Supplementary Note: Sequential substitutions in a nanobody modelled against a Lactobacillales glyoxalase

The target is a glyoxalase from Lactobacillales, and the chain shown may be only one domain of the protein. Enzymes of this name are best known for helping to detoxify methylglyoxal. Every structure and every outcome below is computed by a prediction model, and none has been tested at the bench.

Target sequence: MKKTEIAIFLTLNGKANEAIEFYQTLFNGDLLFKITNKEFKERMNPTIEIPKEEEAFISHSILMIGNLQLQIADNPVYPSMTFVEGTTMSFSVLTKNIGEAQTLYEDIVAYKDTVILQEPTTNEFADFYAIVKDPYGVIIQLTNEREADPSKKGNQ

The site combines strands, a helix and loops. The strands supply greasy residues (Phe9, Leu32, Phe33, Ile35, Ile62) beside polar ones (Asp30, Ser59, His60, Gln71). The helix adds Phe40, Arg43 and Met44, and the loops add Asn45, Pro46, Thr47, Asn75 and Val77.

The binder is a nanobody, a single antibody domain that contacts its target mainly through three loops, CDR1 to CDR3. Residues are numbered sequentially along each chain.

Starting design: QVQLVESGGGLVQAGGSLRLSCAASGYIRNVLAVGWYRQAPGKERELVAGIYVFGNKEYYADSVKGRFTISRDNAKNTVYLQMNSLKPEDTAVYYCAALGVEEDLLTYWGQGTQVTVSS

This is the structural model for those sequences.
Amino acid sequence: MKKTEIAIFLTLNGKANEAIEFYQTLFNGDLLFKITNKEFKERMNPTIEIPKEEEAFISHSILMIGNLQLQIADNPVYPSMTFVEGTTMSFSVLTKNIGEAQTLYEDIVAYKDTVILQEPTTNEFADFYAIVKDPYGVIIQLTNEREADPSKKGNQ
Amino acid sequence: QVQLVESGGGLVQAGGSLRLSCAASGYIRNVLAVGWYRQAPGKERELVAGIYVFGNKEYYADSVKGRFTISRDNAKNTVYLQMNSLKPEDTAVYYCAALGVEEDLLTYWGQGTQVTVSS
Repeated sequence: MKKTEIAIFLTLNGKANEAIEFYQTLFNGDLLFKITNKEFKERMNPTIEIPKEEEAFISHSILMIGNLQLQIADNPVYPSMTFVEGTTMSFSVLTKNIGEAQTLYEDIVAYKDTVILQEPTTNEFADFYAIVKDPYGVIIQLTNEREADPSKKGNQ
Repeated sequence: QVQLVESGGGLVQAGGSLRLSCAASGYIRNVLAVGWYRQAPGKERELVAGIYVFGNKEYYADSVKGRFTISRDNAKNTVYLQMNSLKPEDTAVYYCAALGVEEDLLTYWGQGTQVTVSS
């Protein structure tokens, strides 16, 4: 029996192709595949009608970031809901060192539509901590965690 | 190499029922869609019923709506087509197919199973 796994699925409103390139570049991802609505129609059901303006929309894609699957599409899986950007979910990006975190931060904030929610700071748990909302509405927490201090283990 | 294998075809009288099964010999990573197609003599292959994995959305050709039901059993890695109220017009070779990824995005096809509906 195969173990249950979790992946992240991003539903974007026509921006999926741009977002795939953005995350692939940002995280040095490995694009397994992407398929447009037109290509999906041609392979599975050529008789369905797709509005011309939606033919290039991304029906399915999988971008590997390390072992994590990031699935990105313009195809809504909950069509009765209005598309909105939310705060419930975010990417928690755990970097190997502060330099990586700083570089990622600078790369993301260079985009005009990025919103800075928390500028880089130090806190109890991290030597680098920042929060941005990227151009595609995804909240990203950039973190370089501090090694745990054994002398504080019993007081927390 | 993954293979799809259909079963459950045969001869049945009009108004009868059949249940087709499609089993995969191995694991297809990241299956996007599965479906049943049919091809009658002299006609092109057509999609009869499908499941689009995201949203678990089912599709049925107009000619079979209300009579056919597609389903799957993920534990058995099997897709079914329940065919009720069969008509002579449903006579065809039925193929199961899956769209998924090994190294590249591929469509996997079964060998087909004959369904014959007599008057």

In the starting model, binder Leu32 (CDR1) lies against target Phe33 and His60, and binder Ala33 against Phe40. Phe54 (CDR2) covers Phe9, His60 and Gln71. In CDR3, Leu99, Val101 and Leu105 meet the greasy surface. Each round below changes the parent, meaning the best design so far.

Round 1. The N30A/L32H form of the binder is predicted to grip the target much less tightly than the parent, which stays unchanged. Both positions are in CDR1. In the parent, Asn30 rests on target Ile62 and hydrogen-bonds to Gln69, while Leu32 fills a spot beside Phe33 and His60. The model gives the variant no dependable placement, so its new contacts cannot be read. Alanine is smaller and cannot replace the side-chain hydrogen bond, and histidine is more polar than leucine; either change may contribute, and the pair cannot be separated.

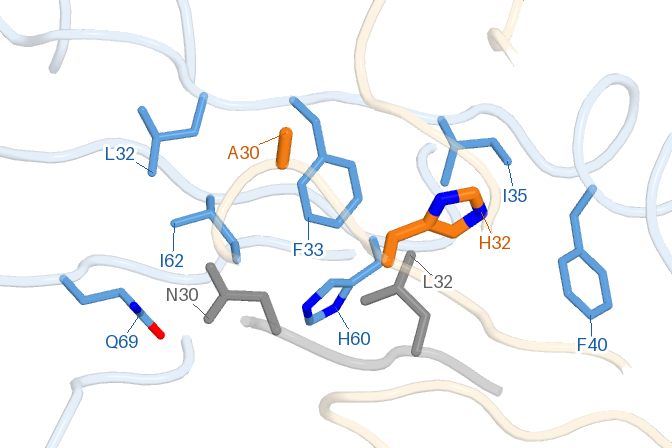
Close-up of N30A/L32H with the old side chains in gray, the new ones in orange and target residues including Phe33, His60, Ile62 and Gln69 in blue. Dashes in these pictures mark polar contacts in a single prediction; the text goes by what most predictions agree on, which may be fewer bonds.

Round 2. In simulations of the complex with the target, the Y59F/L105H variant is predicted to bind less favorably than the parent, which is kept. Tyr59 (CDR2) makes only slight contact with target Asn45 and Thr47. Leu105 (CDR3) does more: its side chain lies against Phe33 and Ile35, and its backbone hydrogen-bonds to Arg43. The variant's placement is again too uncertain to interpret. A polar histidine in a greasy setting is a plausible cause, but the two substitutions arrive together and neither can be blamed alone.

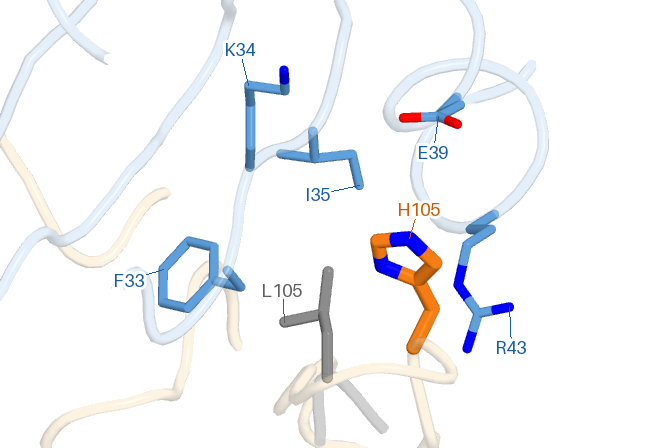
Close-up of L105H with target residues Phe33, Lys34, Ile35, Glu39 and Arg43.

Round 3. On the matter of L105P, predicted binding suffers badly, and the parent stands. This substitution is made alone, at the same CDR3 position beside target Phe33, Ile35 and Arg43. No trustworthy arrangement emerges for the proline. Proline is greasy too, but it is rigid and restricts the backbone, so it may disturb a spot where both side chain and backbone take part.

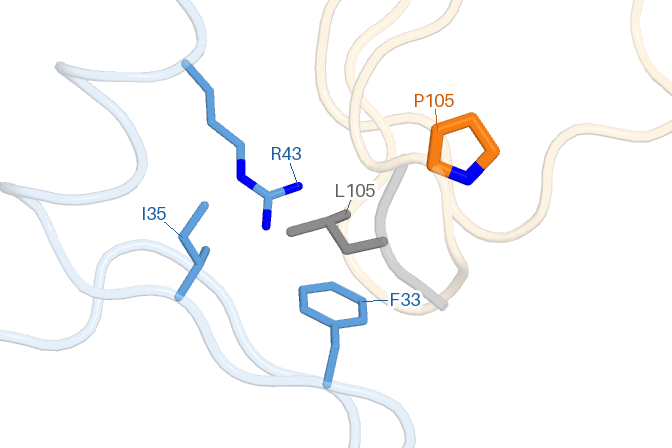
Close-up of L105P, with the variant laid onto the earlier design's pose, near target residues Phe33, Ile35 and Arg43.

Round 4. The L105D form of the binder is predicted to grip the target far less tightly, and the parent is retained. Leucine 105 is exchanged for a charged aspartate next to target Phe33 and Ile35. The variant's contacts are not resolved with any confidence. The likely difficulty is a negative charge set against greasy side chains; having positively charged Arg43 nearby evidently does not rescue the prediction.

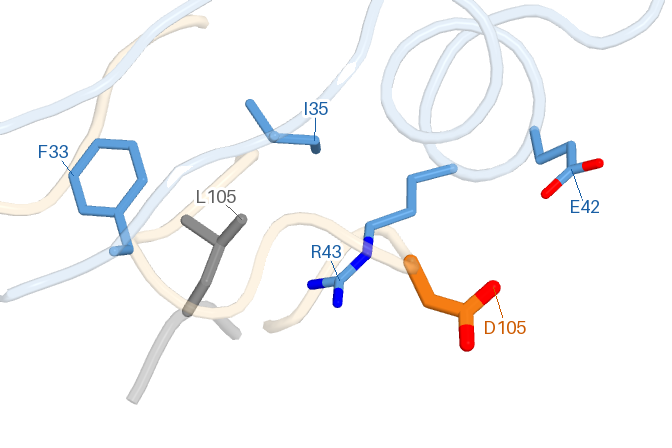
Close-up of L105D, with the variant laid onto the earlier design's pose, near target residues Phe33, Ile35, Glu42 and Arg43.

Round 5. In simulations of the complex with the target, the L32F/G55S variant is predicted to bind less favorably than the parent, which carries on. Binder Leu32 (CDR1) touches target Phe33 and His60, whereas Gly55 (CDR2) only grazes Val77. Neither new side chain can be placed reliably. Phenylalanine keeps the greasy character of leucine but is bulkier, so fit may be the problem at position 32. The accompanying serine prevents a firm assignment.

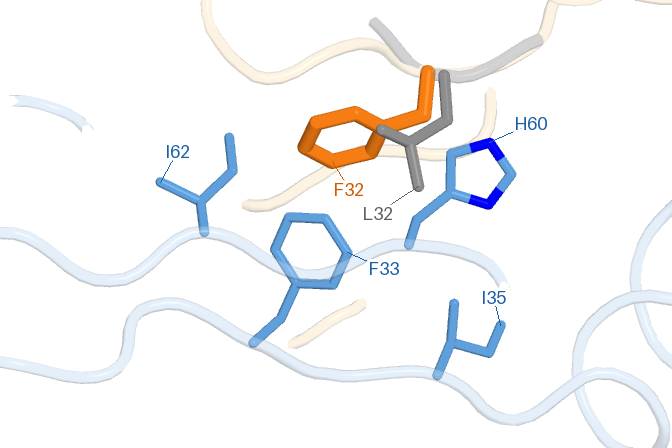
Close-up of L32F with target residues Phe33, Ile35, His60 and Ile62.

Round 6. On the matter of A33R, predicted binding suffers severely, and the parent remains. Ala33 (CDR1) is a small residue resting against target Phe40. The model finds no dependable position for the arginine. A long, charged side chain probably does not suit a space that alanine fills against an aromatic ring.

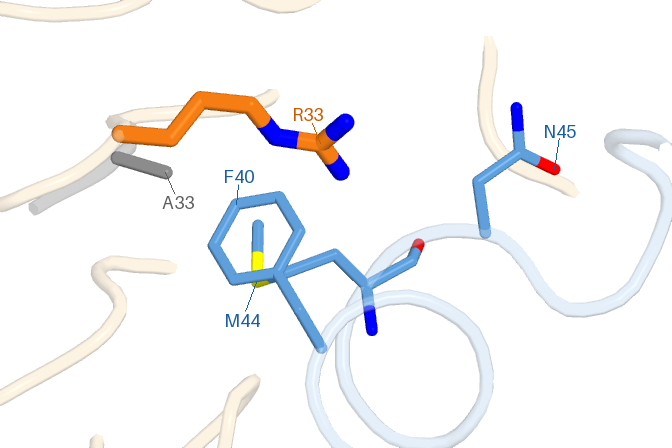
Close-up of A33R, with the variant laid onto the earlier design's pose, near target residues Phe40, Met44 and Asn45.

Round 7. The N30Y form of the binder is predicted to grip the target more tightly, and it becomes the parent. Asn30 (CDR1) previously sits on target Ile62 and hydrogen-bonds to Gln69. Tyr30 gives up that hydrogen bond but covers both Leu32 and Ile62 of the target, and the neighboring binder residue Arg29 now also lies against target Leu32. The larger aromatic surface seems to suit this greasy patch better than a small polar side chain does.

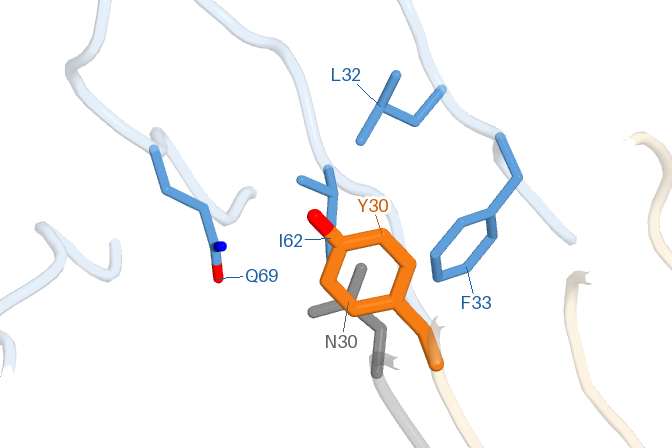
Close-up of N30Y with target residues Leu32, Phe33, Ile62 and Gln69.

Round 8. In simulations of the complex with the target, the G55Y/T107I variant is predicted to bind more favorably than the parent, and both substitutions are carried forward. Gly55 (CDR2) has no steady contact beforehand; Tyr55 hydrogen-bonds to the backbone of target Ser59. Thr107 (CDR3) merely brushes Arg43, while Ile107 rests on Arg43 and Met44. Elsewhere, binder Leu47 moves from Asn45 to Pro46, and Leu105 loses its packing on Arg43. Both new side chains offer more contact surface, but the gain belongs to the pair.

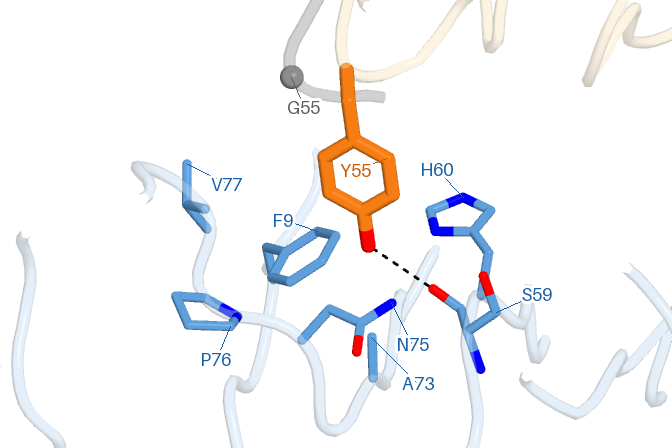
Close-up of G55Y with target residues Phe9, Ser59, His60, Ala73, Asn75, Pro76 and Val77.

Round 9. On the matter of Y52D, predicted binding improves, and Asp52 joins the parent. Tyr52 (CDR2) lies on target Phe40 and hydrogen-bonds to Ser59. Asp52 keeps contact with Phe40 and exchanges the Ser59 bond for one with His60, which it also packs against. Around it, Phe54 gains Ile62, and Tyr55 gains Phe9 and His60, although Ile107 loses Met44. The small acidic side chain appears to pair well with the polar histidine, perhaps while letting its neighbors settle closer.

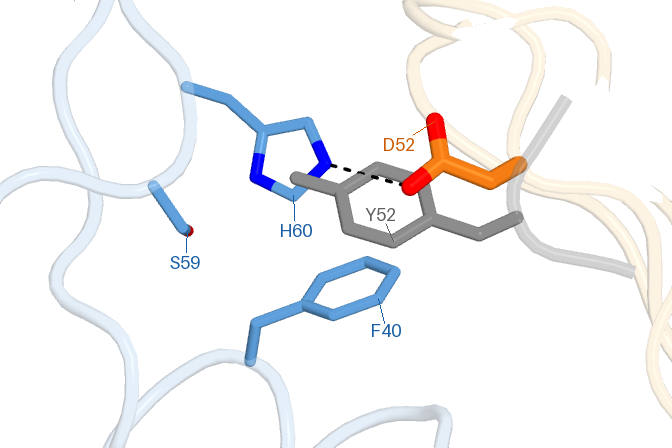
Close-up of Y52D with target residues Phe40, Ser59 and His60.

Round 10. The Y59Q form of the binder is predicted to grip the target less tightly, so the parent is kept. Tyr59 (CDR2) now packs on target Asn45, at the edge of the site. Gln59 makes only faint contact with Met44, Asn45 and Ile48. Binder Leu47 and Tyr30 pick up some contacts, but Asp52 loses its packing on Phe40 and His60. The missing aromatic ring is a reasonable explanation for the weaker local contact.

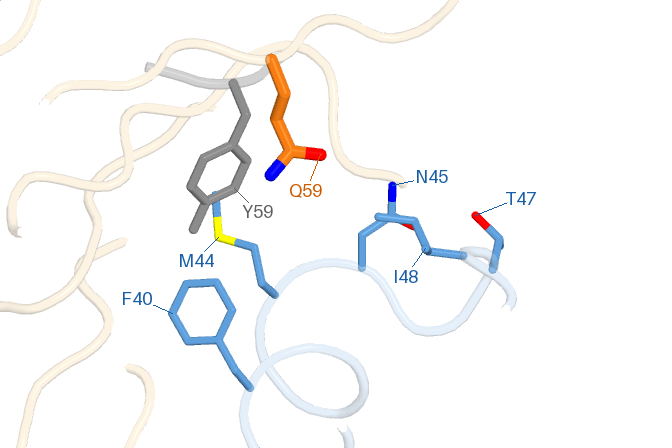
Close-up of Y59Q with target residues Phe40, Met44, Asn45, Thr47 and Ile48.

Round 11. In simulations of the complex with the target, the D52E variant is predicted to bind far less favorably than the parent, which stays. The charge is the same, but the side chain is longer. Glu52 still lies on target Phe40, yet its hydrogen bond goes to Asn45 instead of His60, and binder Phe54 loses both His60 and Ile62. New contacts from Tyr30 to Gln69 and from Ile107 to Met44 do not compensate. Length, rather than charge, seems to matter here.

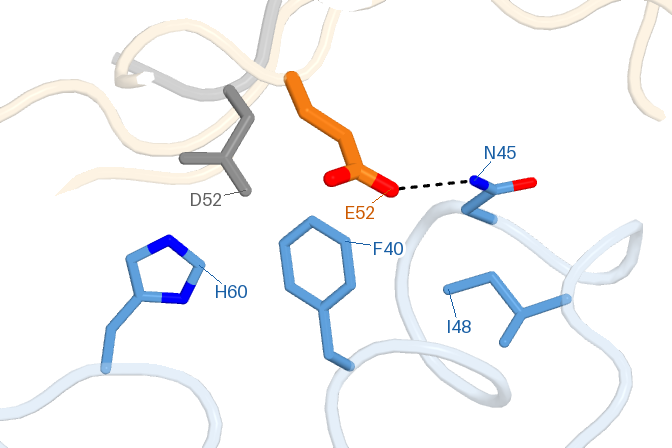
Close-up of D52E with target residues Phe40, Asn45, Ile48 and His60.

Round 12. On the matter of Y55F, predicted binding suffers greatly, and the parent holds. Tyr55 (CDR2) touches target Phe9, His60 and Val77 and hydrogen-bonds to the backbone of Ser59. Phe55 retains only Phe9, and Asp52 also loses its packing on His60. The substitution removes a single hydroxyl group, so the lost hydrogen bond is the likeliest origin of the damage.

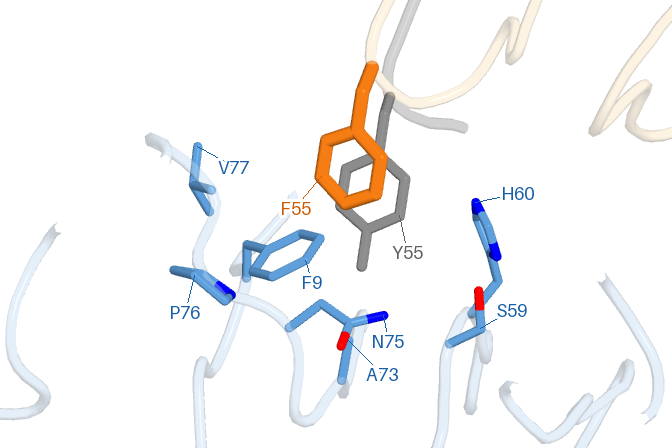
Close-up of Y55F with target residues Phe9, Ser59, His60, Ala73, Asn75, Pro76 and Val77.

Round 13. The F54I form of the binder is predicted to grip the target much less tightly, leaving the parent in place. Phe54 (CDR2) reaches target Phe9, Phe33, His60, Ile62 and Gln71. Ile54 keeps only His60, and Asp52 loses its packing on that same histidine. Isoleucine is also greasy, so greasiness alone appears insufficient; the broad aromatic ring seems to be needed.

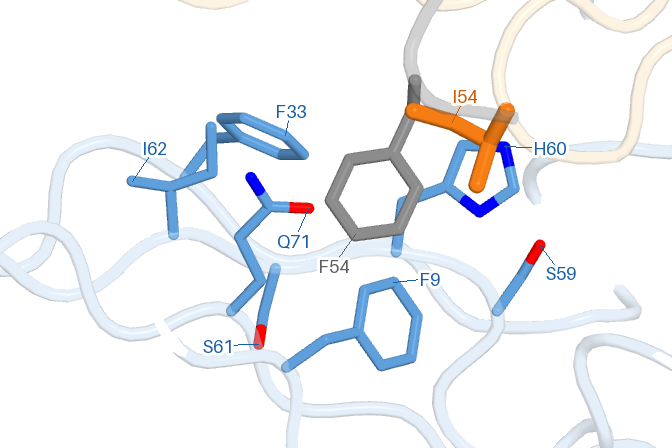
Close-up of F54I with target residues Phe9, Phe33, Ser59, His60, Ser61, Ile62 and Gln71.

Round 14. In simulations of the complex with the target, the F54G variant is predicted to bind far less favorably than the parent, which is unchanged. Glycine has no side chain to fill the space, and only a trace of contact with target His60 survives. Binder Tyr30 shifts toward Leu32 and Gln69, away from Phe33, but this does not make up the loss.

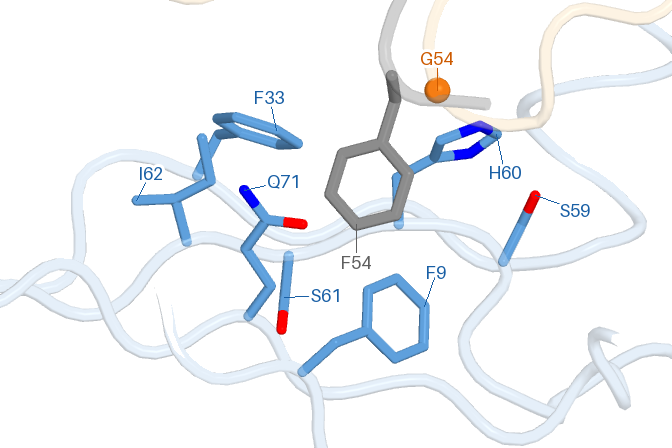
Close-up of F54G with target residues Phe9, Phe33, Ser59, His60, Ser61, Ile62 and Gln71.

Round 15. On the matter of Y30W, predicted binding suffers heavily, and Tyr30 stays in the parent. Trp30 (CDR1) itself makes ample contact, with target Leu32, Ile62 and Gln69, so its own contacts do not explain the result. The losses are elsewhere: Asp52 from His60, Phe54 from Ile62, and Tyr55 from Phe9. The larger ring system may disturb how these neighbors fit.

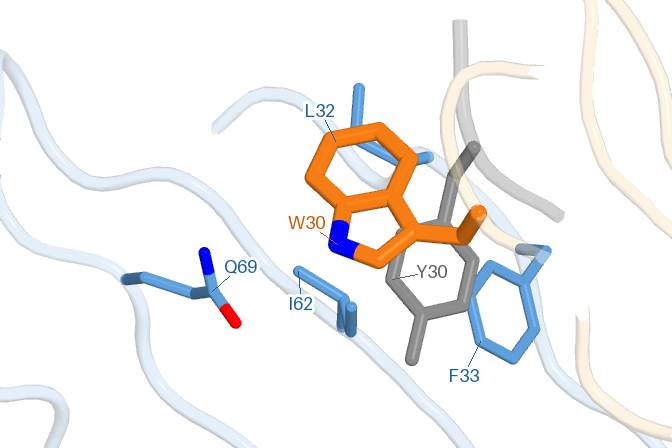
Close-up of Y30W with target residues Leu32, Phe33, Ile62 and Gln69.

Round 16. The F54A/Y55R form of the binder is predicted to grip the target far less tightly, and the parent is kept. Ala54 scarcely meets target His60, where Phe54 spans five residues. Arg55 hydrogen-bonds to Ser59 and lies on Asn75, but gives up Phe9, His60 and Val77. Losing two aromatic side chains at once probably strips away much of the greasy contact, though the shares of the two substitutions cannot be told apart.

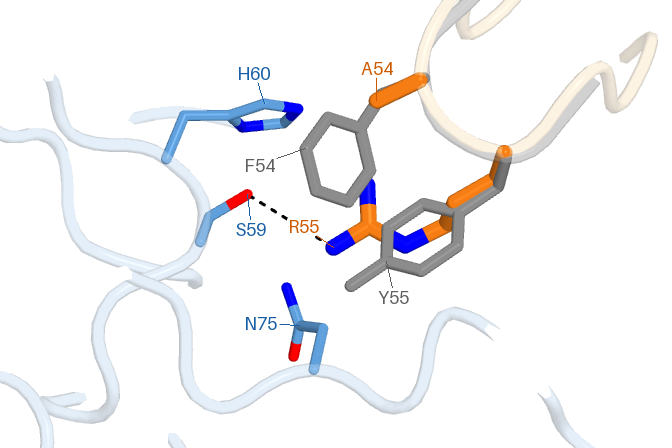
Close-up of F54A/Y55R, with the old binder laid onto the new pose, near target residues Ser59, His60 and Asn75.

The overall best design is therefore the parent from Round 9, carrying N30Y, Y52D, G55Y and T107I. It is predicted to bind far better than the starting design, and the model is confident of its interface, which also includes a salt bridge from binder Arg29 to target Asp30.

Final design: QVQLVESGGGLVQAGGSLRLSCAASGYIRYVLAVGWYRQAPGKERELVAGIDVFYNKEYYADSVKGRFTISRDNAKNTVYLQMNSLKPEDTAVYYCAALGVEEDLLIYWGQGTQVTVSS

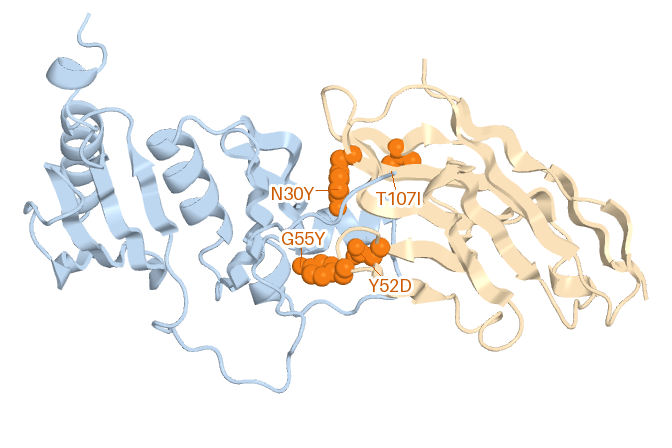
The whole final complex, with the target in pale blue, the binder in pale orange and the side chains that differ from the start as orange spheres.

What this target wants from a binder, as far as the predictions favor it, is an aromatic CDR2 and CDR1 surface with a few well-placed polar groups. Position 54 calls for phenylalanine across Phe9, Phe33, His60, Ile62 and Gln71; isoleucine and glycine both fall far short. Position 55 favors tyrosine, whose hydroxyl appears as important as its ring. Position 52 favors aspartate near His60, and the longer glutamate is a poor substitute. Position 30 favors tyrosine over both asparagine and the larger tryptophan.

In CDR3, position 105 favors leucine against Phe33 and Ile35; proline and aspartate are each strongly disfavored. Position 33 favors a small residue beside Phe40, not arginine. Tyrosine at 59 is preferred to glutamine. Leucine at 32 looks worth keeping, and isoleucine at 107 looks helpful, but both were changed only alongside other residues, so those lessons are tentative. The general cautions are to avoid placing charge against the greasy strands and to avoid assuming that a similar or larger side chain will fit equally well.